# Tuning a minibinder against a YCII-related domain protein

The target was a YCII-related domain-containing protein from Chlorellaceae.

Target sequence: MQASAASGNTYHVLQYKFVPDMETKRAPVRQAHLDYLKNLADEKKLAMGGALVEPLDSSLLIFRNISKEEVEKIAVEDPYTKGDLVAEWTVRRYMRVVGDAE

Starting binder: GEEEEEEEEERDRRFMEWLLEGYVKLLAQPYSEEELEKIRKAAREMVAKKEGAEEYLRRIDEKYEERMARRRRRGSSSSSSQ

Predicted structure:
């Protein structure tokens, strides 16, 4: 009942700050990371995912309808994190005002 | 407990298998020797502290040497000091 009382979609943003030389270092596990994200999108948990480029130094992943704690677990288990490619990450609640992130 | 430990070890093994698969595909690309050395180093660093890493460190190095052996077969085998 608590979920129905908080009607509408909820969102959280996971941000990664990458290690230096990410383009080279991620190469052996990049496909594993993409597959990991695809599974989360297929489960309807990941609404949008991508990296900030010029330079490639961070990532922004938008999740929906899962708890902050679940997003934190997703971050810890990410192939990029398991491979020590993520220097820091943060998770914050995100209020969607506009856009098609359904 | 023992079940939680086994699950973490299995997740780490899965990660290392995925890493090795991606690494082998990269070794097939026309990278320079310098680039291949950087890729090898990155792969090794990603597994080095994980339980069971010894097998994967060996496999990473074996695949690297196989790739370098193919390069040496196409080139002159006589060596001169660098």
């Amino acid at each position: 009942m608590q979920a129905s009382a908080a009607s509408g979609n909820t969102y959280h943003v996971l941000q990664y700050k990458f290690v230096p030389d990410m383009e080279t270092k991620r190469a052996p596990v990049r496909q594993a990371h993409l597959d990991y994200l695809k599974n989360l999108a297929d489960e309807k948990k990941l609404a949008m995912g991508g990296a900030l480029v010029e330079p490639l130094d961070s990532s922004l992943l938008i999740f929906r309808n899962i708890s902050k704690e679940e997003v934190e677990k997703i971050a810890v288990e990410d192939p990029y994190t398991k491979g020590d490619l993520v220097a820091e990450w943060t998770v914050r609640r995100y209020m969607r005002v506009v856009g098609d992130a359904e | 407990g023992e079940e939680e430990e086994e699950e973490e070890e299995e997740r780490d093994r899965r990660f290392m298998e995925w890493l090795l698969e991606g690494y082998v595909k990269l070794l097939a690309q026309p990278y320079s020797e310098e680039e291949l050395e950087k890729i090898r180093k990155a792969a090794r660093e990603m597994v080095a502290k994980k339980e069971g890493a010894e097998e994967y460190l060996r496999r990473i190095d074996e695949k690297y040497e196989e790739r370098m052996a193919r390069r040496r077969r196409r080139g002159s085998s006589s060596s001169s000091s660098q």

Every structure and binding outcome here is a model's prediction, and none was measured in an assay.

## Around the target's K82 and G83

Under M46T, the first trial, predicted binding was worse than for the starting design. M46, in the binder's second helix, had rested against the target's P28, V29, G83 and L85, and with threonine the model could not place the binder reliably. A short, polar, branched side chain probably could not span that nonpolar patch as methionine did. The starting design remained the incumbent, the best so far.

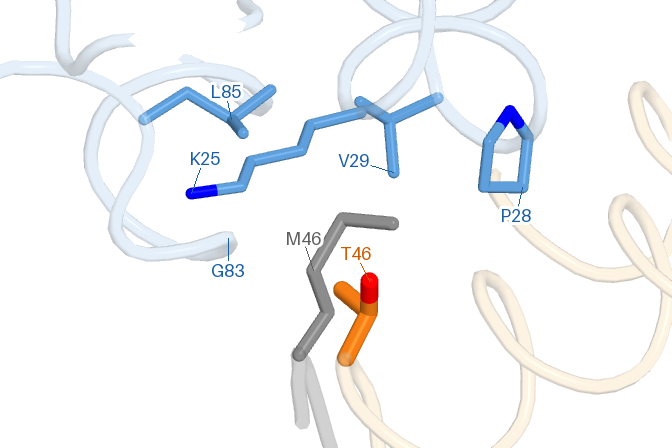
M46T beside target K25, P28, V29, G83 and L85, with the old side chain in gray, the new one in orange and the target's residues in blue. Dashes in these pictures mark polar contacts in a single prediction; the description keeps to bonds found in a majority of the models.

Per the model, binding after K50P moved sharply downward. K50, in a binder loop, had hydrogen-bonded to the backbone of target K82, although the two lysines brought like charges together. The variant had no dependable docking. Proline removes the charge, but it also cannot donate a hydrogen bond and restricts the backbone, so it may have distorted the loop.

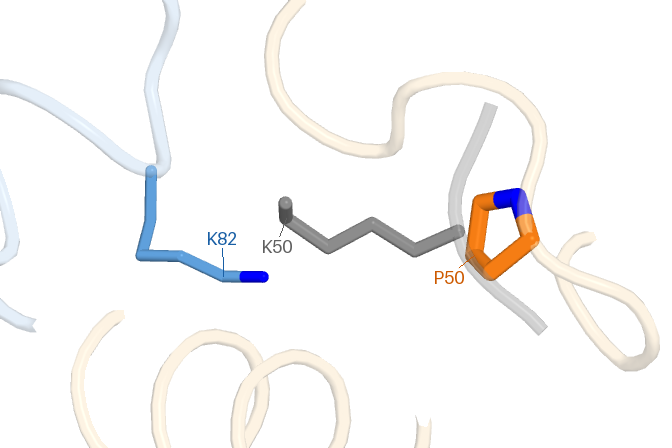
K50P beside target K82.

The D12W+L19S+A42M change was predicted to hurt binding badly. In the binder's first helix, D12 had formed a salt bridge with target K82 and L19 had leaned on target V29, while A42 in the second helix had grazed target K25. The binder's placement became uncertain. Lost charge, lost nonpolar surface and added bulk were all plausible causes, and this trial could not separate them.

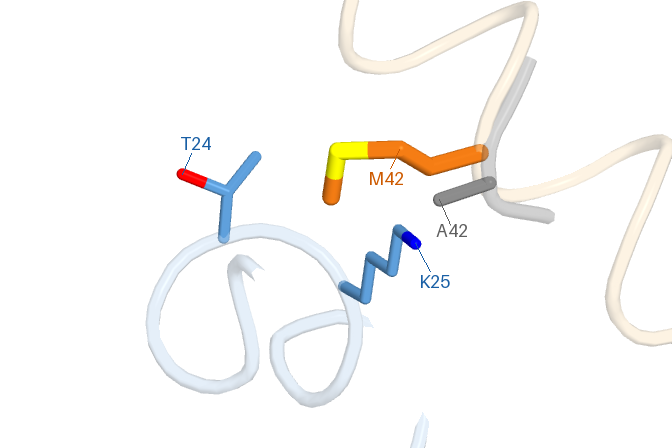
A42M, overlaid on the earlier design's pose, near target T24 and K25.

The modeled complex suggested that D12E loosened binding relative to the incumbent. Glutamate kept the salt bridge to target K82, so the contacts did not explain the loss. Its longer, more flexible side chain may have suited the geometry less well.

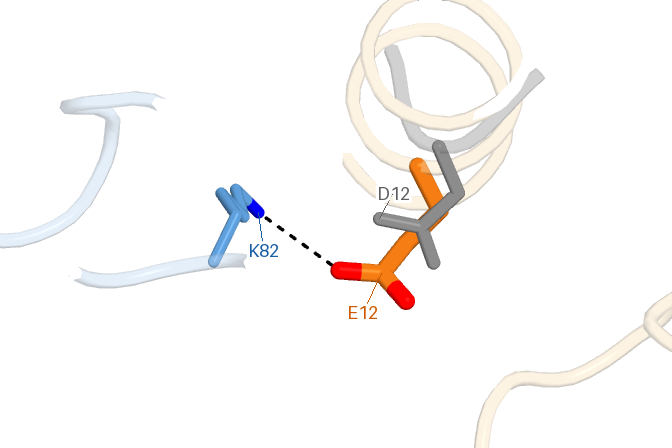
D12E beside target K82.

The F15R variant was expected to leave the binder far less able to bind. F15, in the first helix, had nestled against target V29, P79, K82 and G83, and with arginine no trustworthy complex emerged. I would infer that this largely nonpolar site favored a flat ring over a positive charge, especially next to the target's lysine.

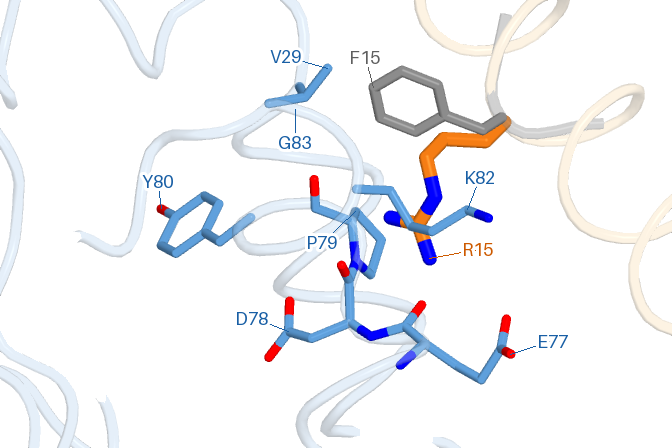
F15R, overlaid on the earlier design's pose, among target residues including V29, P79, K82 and G83.

A binder carrying D12S was predicted to underperform the incumbent. Serine gave up the salt bridge to target K82 and made no lasting contact in its place. Binder K50 also no longer sat near the charge of K82, but any relief was evidently insufficient. In this background, aspartate did better than either a longer acid or a small neutral residue.

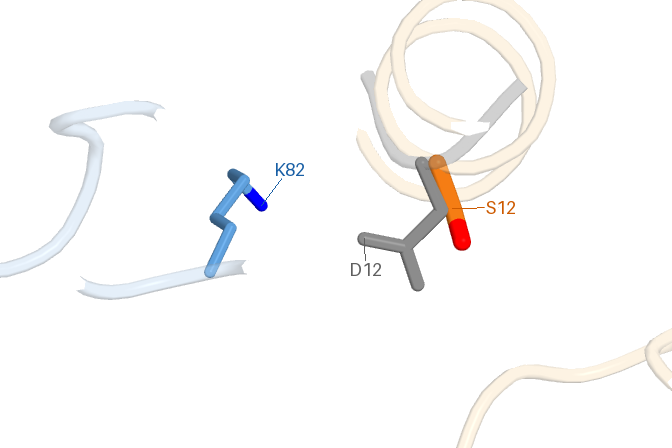
D12S near target K82.

Under F15K, computed binding was much worse. As with arginine, the ring's contacts with target V29, P79, K82 and G83 gave way to an unresolved docking, which strengthened the inference that a flexible cation was a poor substitute here. The starting design was still the incumbent.

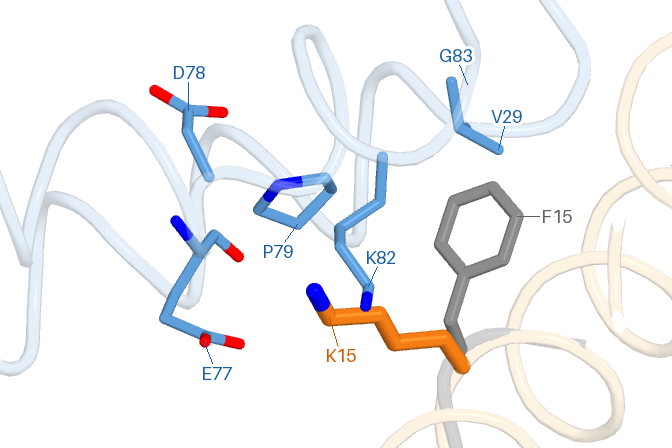
F15K, overlaid on the earlier design's pose, among target residues including V29, P79, K82 and G83.

## Opposite the target's A27, P28 and A32

Per the model, Y23F moved binding strongly upward, and the variant became the incumbent. This first-helix residue only brushed target P28, both before and after, so the contacts did not account for the gain. The mutation removed just a hydroxyl. Perhaps that polar group had been poorly accommodated near the proline or within the binder's own fold.

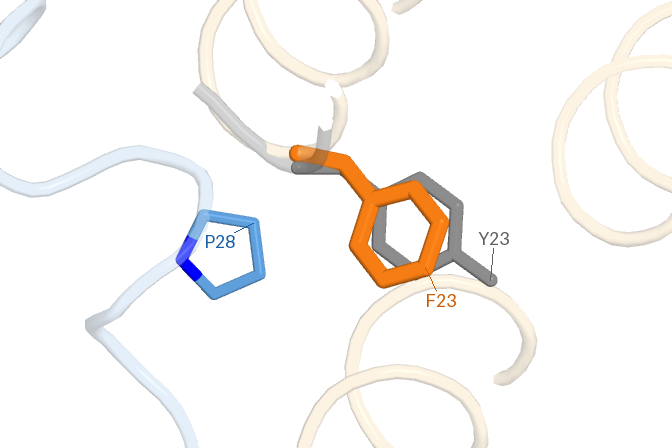
Y23F beside target P28.

The W18A change was predicted to help binding, and it was carried forward alongside F23. The binder's tryptophan had lain against target A32 and P79, whereas alanine made only glancing contact with P28 and A32. Less contact thus gave a better result, possibly because the bulky indole had kept the first helix from settling against the target.

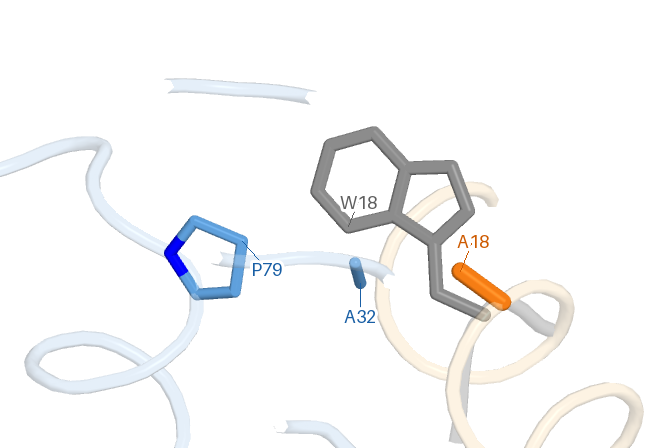
W18A near target A32 and P79.

The modeled complex suggested that A18I+L19V+L26Q tightened binding further, and all three first-helix mutations joined the incumbent. I18 skimmed target P28 and A32, as alanine had. V19 lightly touched P28 and V29, where leucine had pressed on V29. Q26 kept leucine's contact with target A27 but let go of P28.

Elsewhere, binder R11 stopped resting against target E77, the salt bridge from binder D12 to target K82 disappeared, and binder K50 lost its hydrogen bond to the K82 backbone. The binder may have reseated slightly, and those contacts were apparently dispensable in this background. No single mutation could be credited.

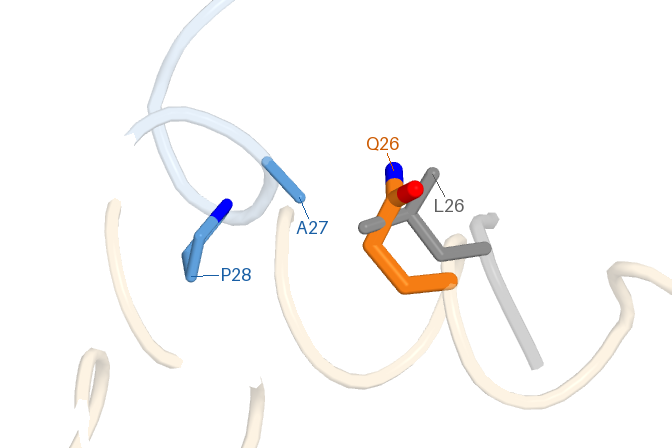
L26Q beside target A27 and P28.

The F23L+Q26N+E45I variant was expected to be less able to bind than the incumbent. L23 still brushed target P28, and N26 stayed against target A27 while adding a hydrogen bond to its backbone. In the second helix, I45 lost glutamate's faint contact with target D84. Whichever mutation was responsible, the new hydrogen bond was not enough to offset the cost.

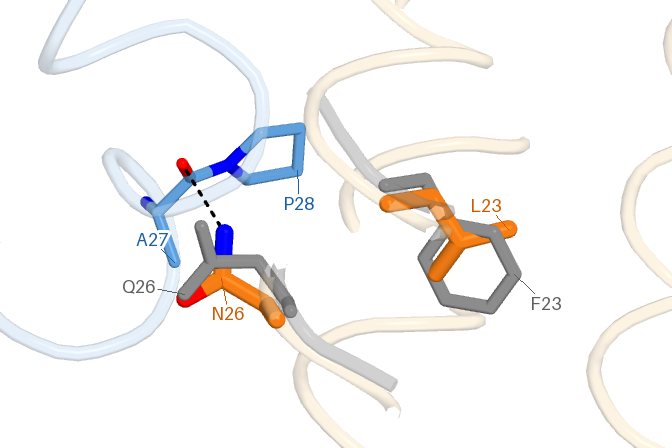
Q26N and F23L beside target A27 and P28.

A binder carrying I18A+P30V+E35R fell far short of the incumbent in predicted binding. I18 had skimmed target P28 and A32, while the binder's loop residue P30 and second-helix E35 had made no persistent contact. The model could no longer settle on a placement. Alanine at 18 had served in an earlier incumbent, so it was not an obvious culprit. Replacing the loop proline or reversing a charge might have disturbed the binder's fold.

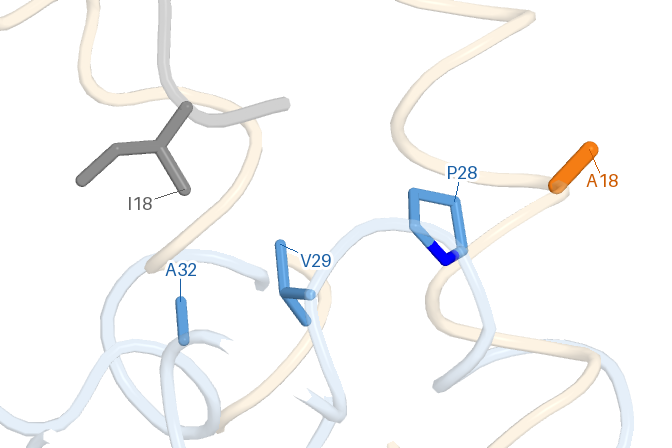
I18A, overlaid on the earlier design's pose, near target P28, V29 and A32.

Under I18T+G22S+A43F, predicted binding was far worse, and the docking was again uncertain. Binder I18 had lain at the edge of target P28 and A32, G22 in the same helix had just reached P28, and A43 in the second helix had sat directly against it. Enlarging two small residues facing that proline could have crowded it, although the polar threonine might also have contributed.

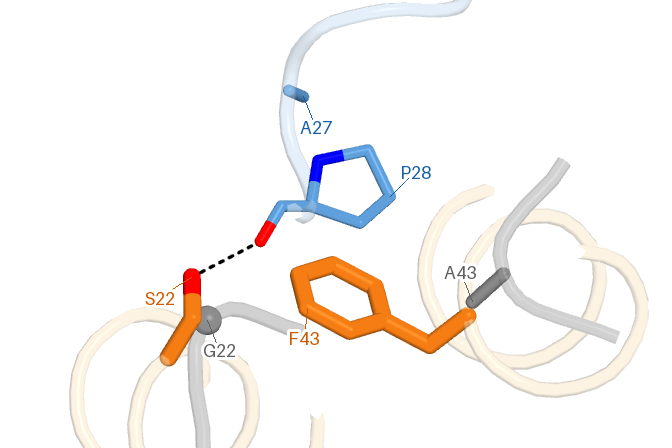
A43F and G22S near target A27 and P28.

Per the model, binding after F23K dropped steeply. Phenylalanine had only a slight contact with target P28, yet lysine left the binder without a credible position. Together with the gain from Y23F, this suggested that position 23 preferred a nonpolar side chain, perhaps as much for the binder's own packing as for the interface.

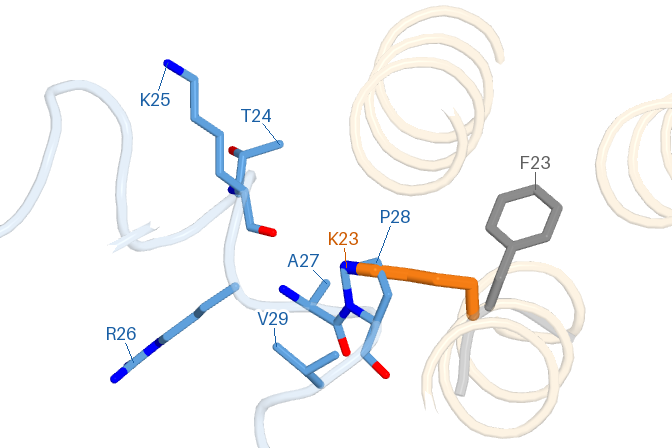
F23K, overlaid on the earlier design's pose, near target T24 through V29.

## The target's T24 side and the binder's first helix

The K38R change was about neutral for predicted binding and was not kept. Both side chains, projecting from the binder's second helix, only grazed target T24. Exchanging one long cation for another at the rim presumably changed little.

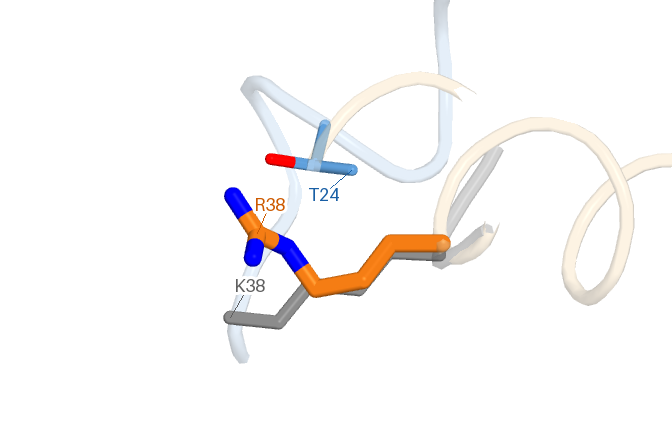
K38R beside target T24.

The modeled complex suggested that E21A left binding essentially unchanged, and the incumbent stayed. Neither glutamate nor alanine at this first-helix position engaged the target consistently, and both suit a helix, so there was probably little to gain or lose.

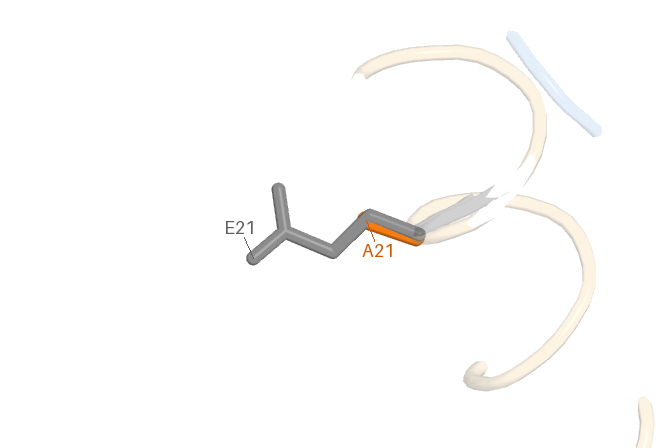
E21A, with no target residue close enough to be drawn.

The I39M variant was expected to leave the binder less able to bind. I39, in the second helix, had fitted against target A27 and P28. Methionine kept A27 and reached T24, but lost P28. The compact, branched isoleucine seemed the better match for the proline ring, and the new contact did not compensate.

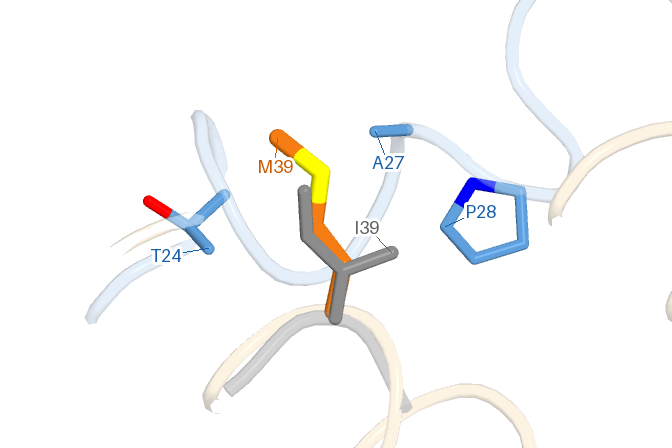
I39M beside target T24, A27 and P28.

A binder carrying V19L+G22F+E35Q was predicted to underperform the incumbent by a wide margin. L19 leaned on target V29 again, F22 exchanged glycine's slight contact with P28 for packing against target Q31 and A32, and Q35 stayed clear of the target, as glutamate had. Binder R11 formed a salt bridge with target E77, and binder K50 regained its hydrogen bond to the target's K82 backbone.

These added contacts did not explain the loss. A large ring at 22 may have shifted the helix unfavorably, but that mutation was never tried alone.

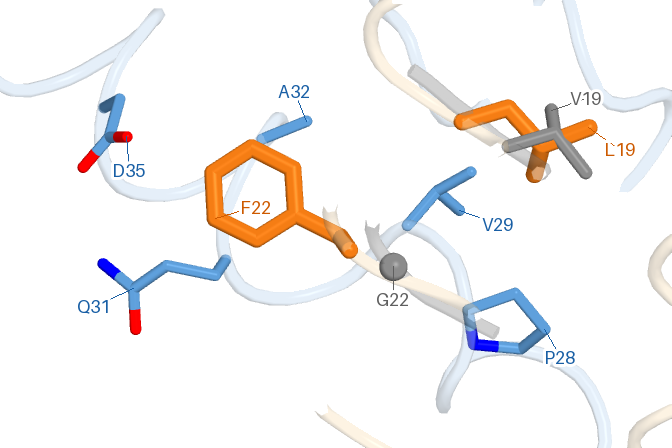
G22F and V19L near target P28, V29, Q31, A32 and D35.

Under E9R, predicted binding was largely unaffected, and the mutation was not adopted. This position, early in the binder's first helix, had no stable contact with the target in either form, which probably explained why even a charge reversal passed unnoticed.

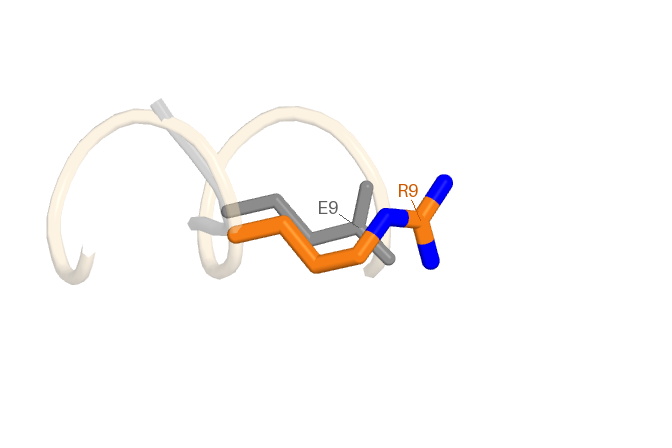
E9R, with no target residue close enough to be drawn.

## The interface as a whole

The best design overall carried W18I+L19V+Y23F+L26Q. Its predicted binding was far better than the starting design's, and its interface was modeled with confidence.

Final binder: GEEEEEEEEERDRRFMEIVLEGFVKQLAQPYSEEELEKIRKAAREMVAKKEGAEEYLRRIDEKYEERMARRRRRGSSSSSSQ

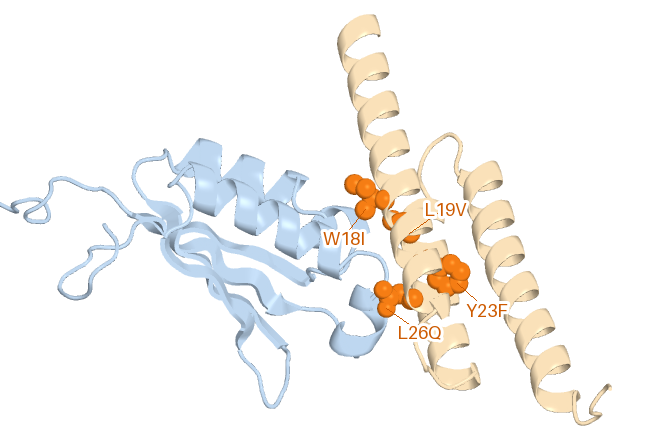
The whole final complex, with the target in pale blue, the binder in pale orange and the side chains that differ from the start as orange spheres.

The predictions favored a mostly nonpolar fit around the target's P28 and V29, extending to P79, G83 and L85. On the binder, that meant the aromatic F15 against target V29, P79, K82 and G83, the long M46 across P28, V29, G83 and L85, and the branched I39 on A27 and P28. The small A42 and A43 lay against target K25 and P28 respectively, and Q26 met target A27.

Nearby, the predictions favored phenylalanine at binder position 23 and something smaller than tryptophan at 18. Support for I18, V19 and Q26 came only as a group, and the case for keeping G22, A42 and A43 small also rested on combined mutations.

The changes to avoid were a positive charge at binder position 15 or 23, threonine at 46, methionine at 39 and proline at 50. Binder positions 9, 21 and 38 tolerated the substitutions tried. Polar contacts with target K82 were less dependable guides: D12 mattered in the starting design, yet the best design did without its salt bridge. Above all, the predictions favored side chains of the right size and shape on the target's nonpolar patch, and extra contacts alone did not assure a gain.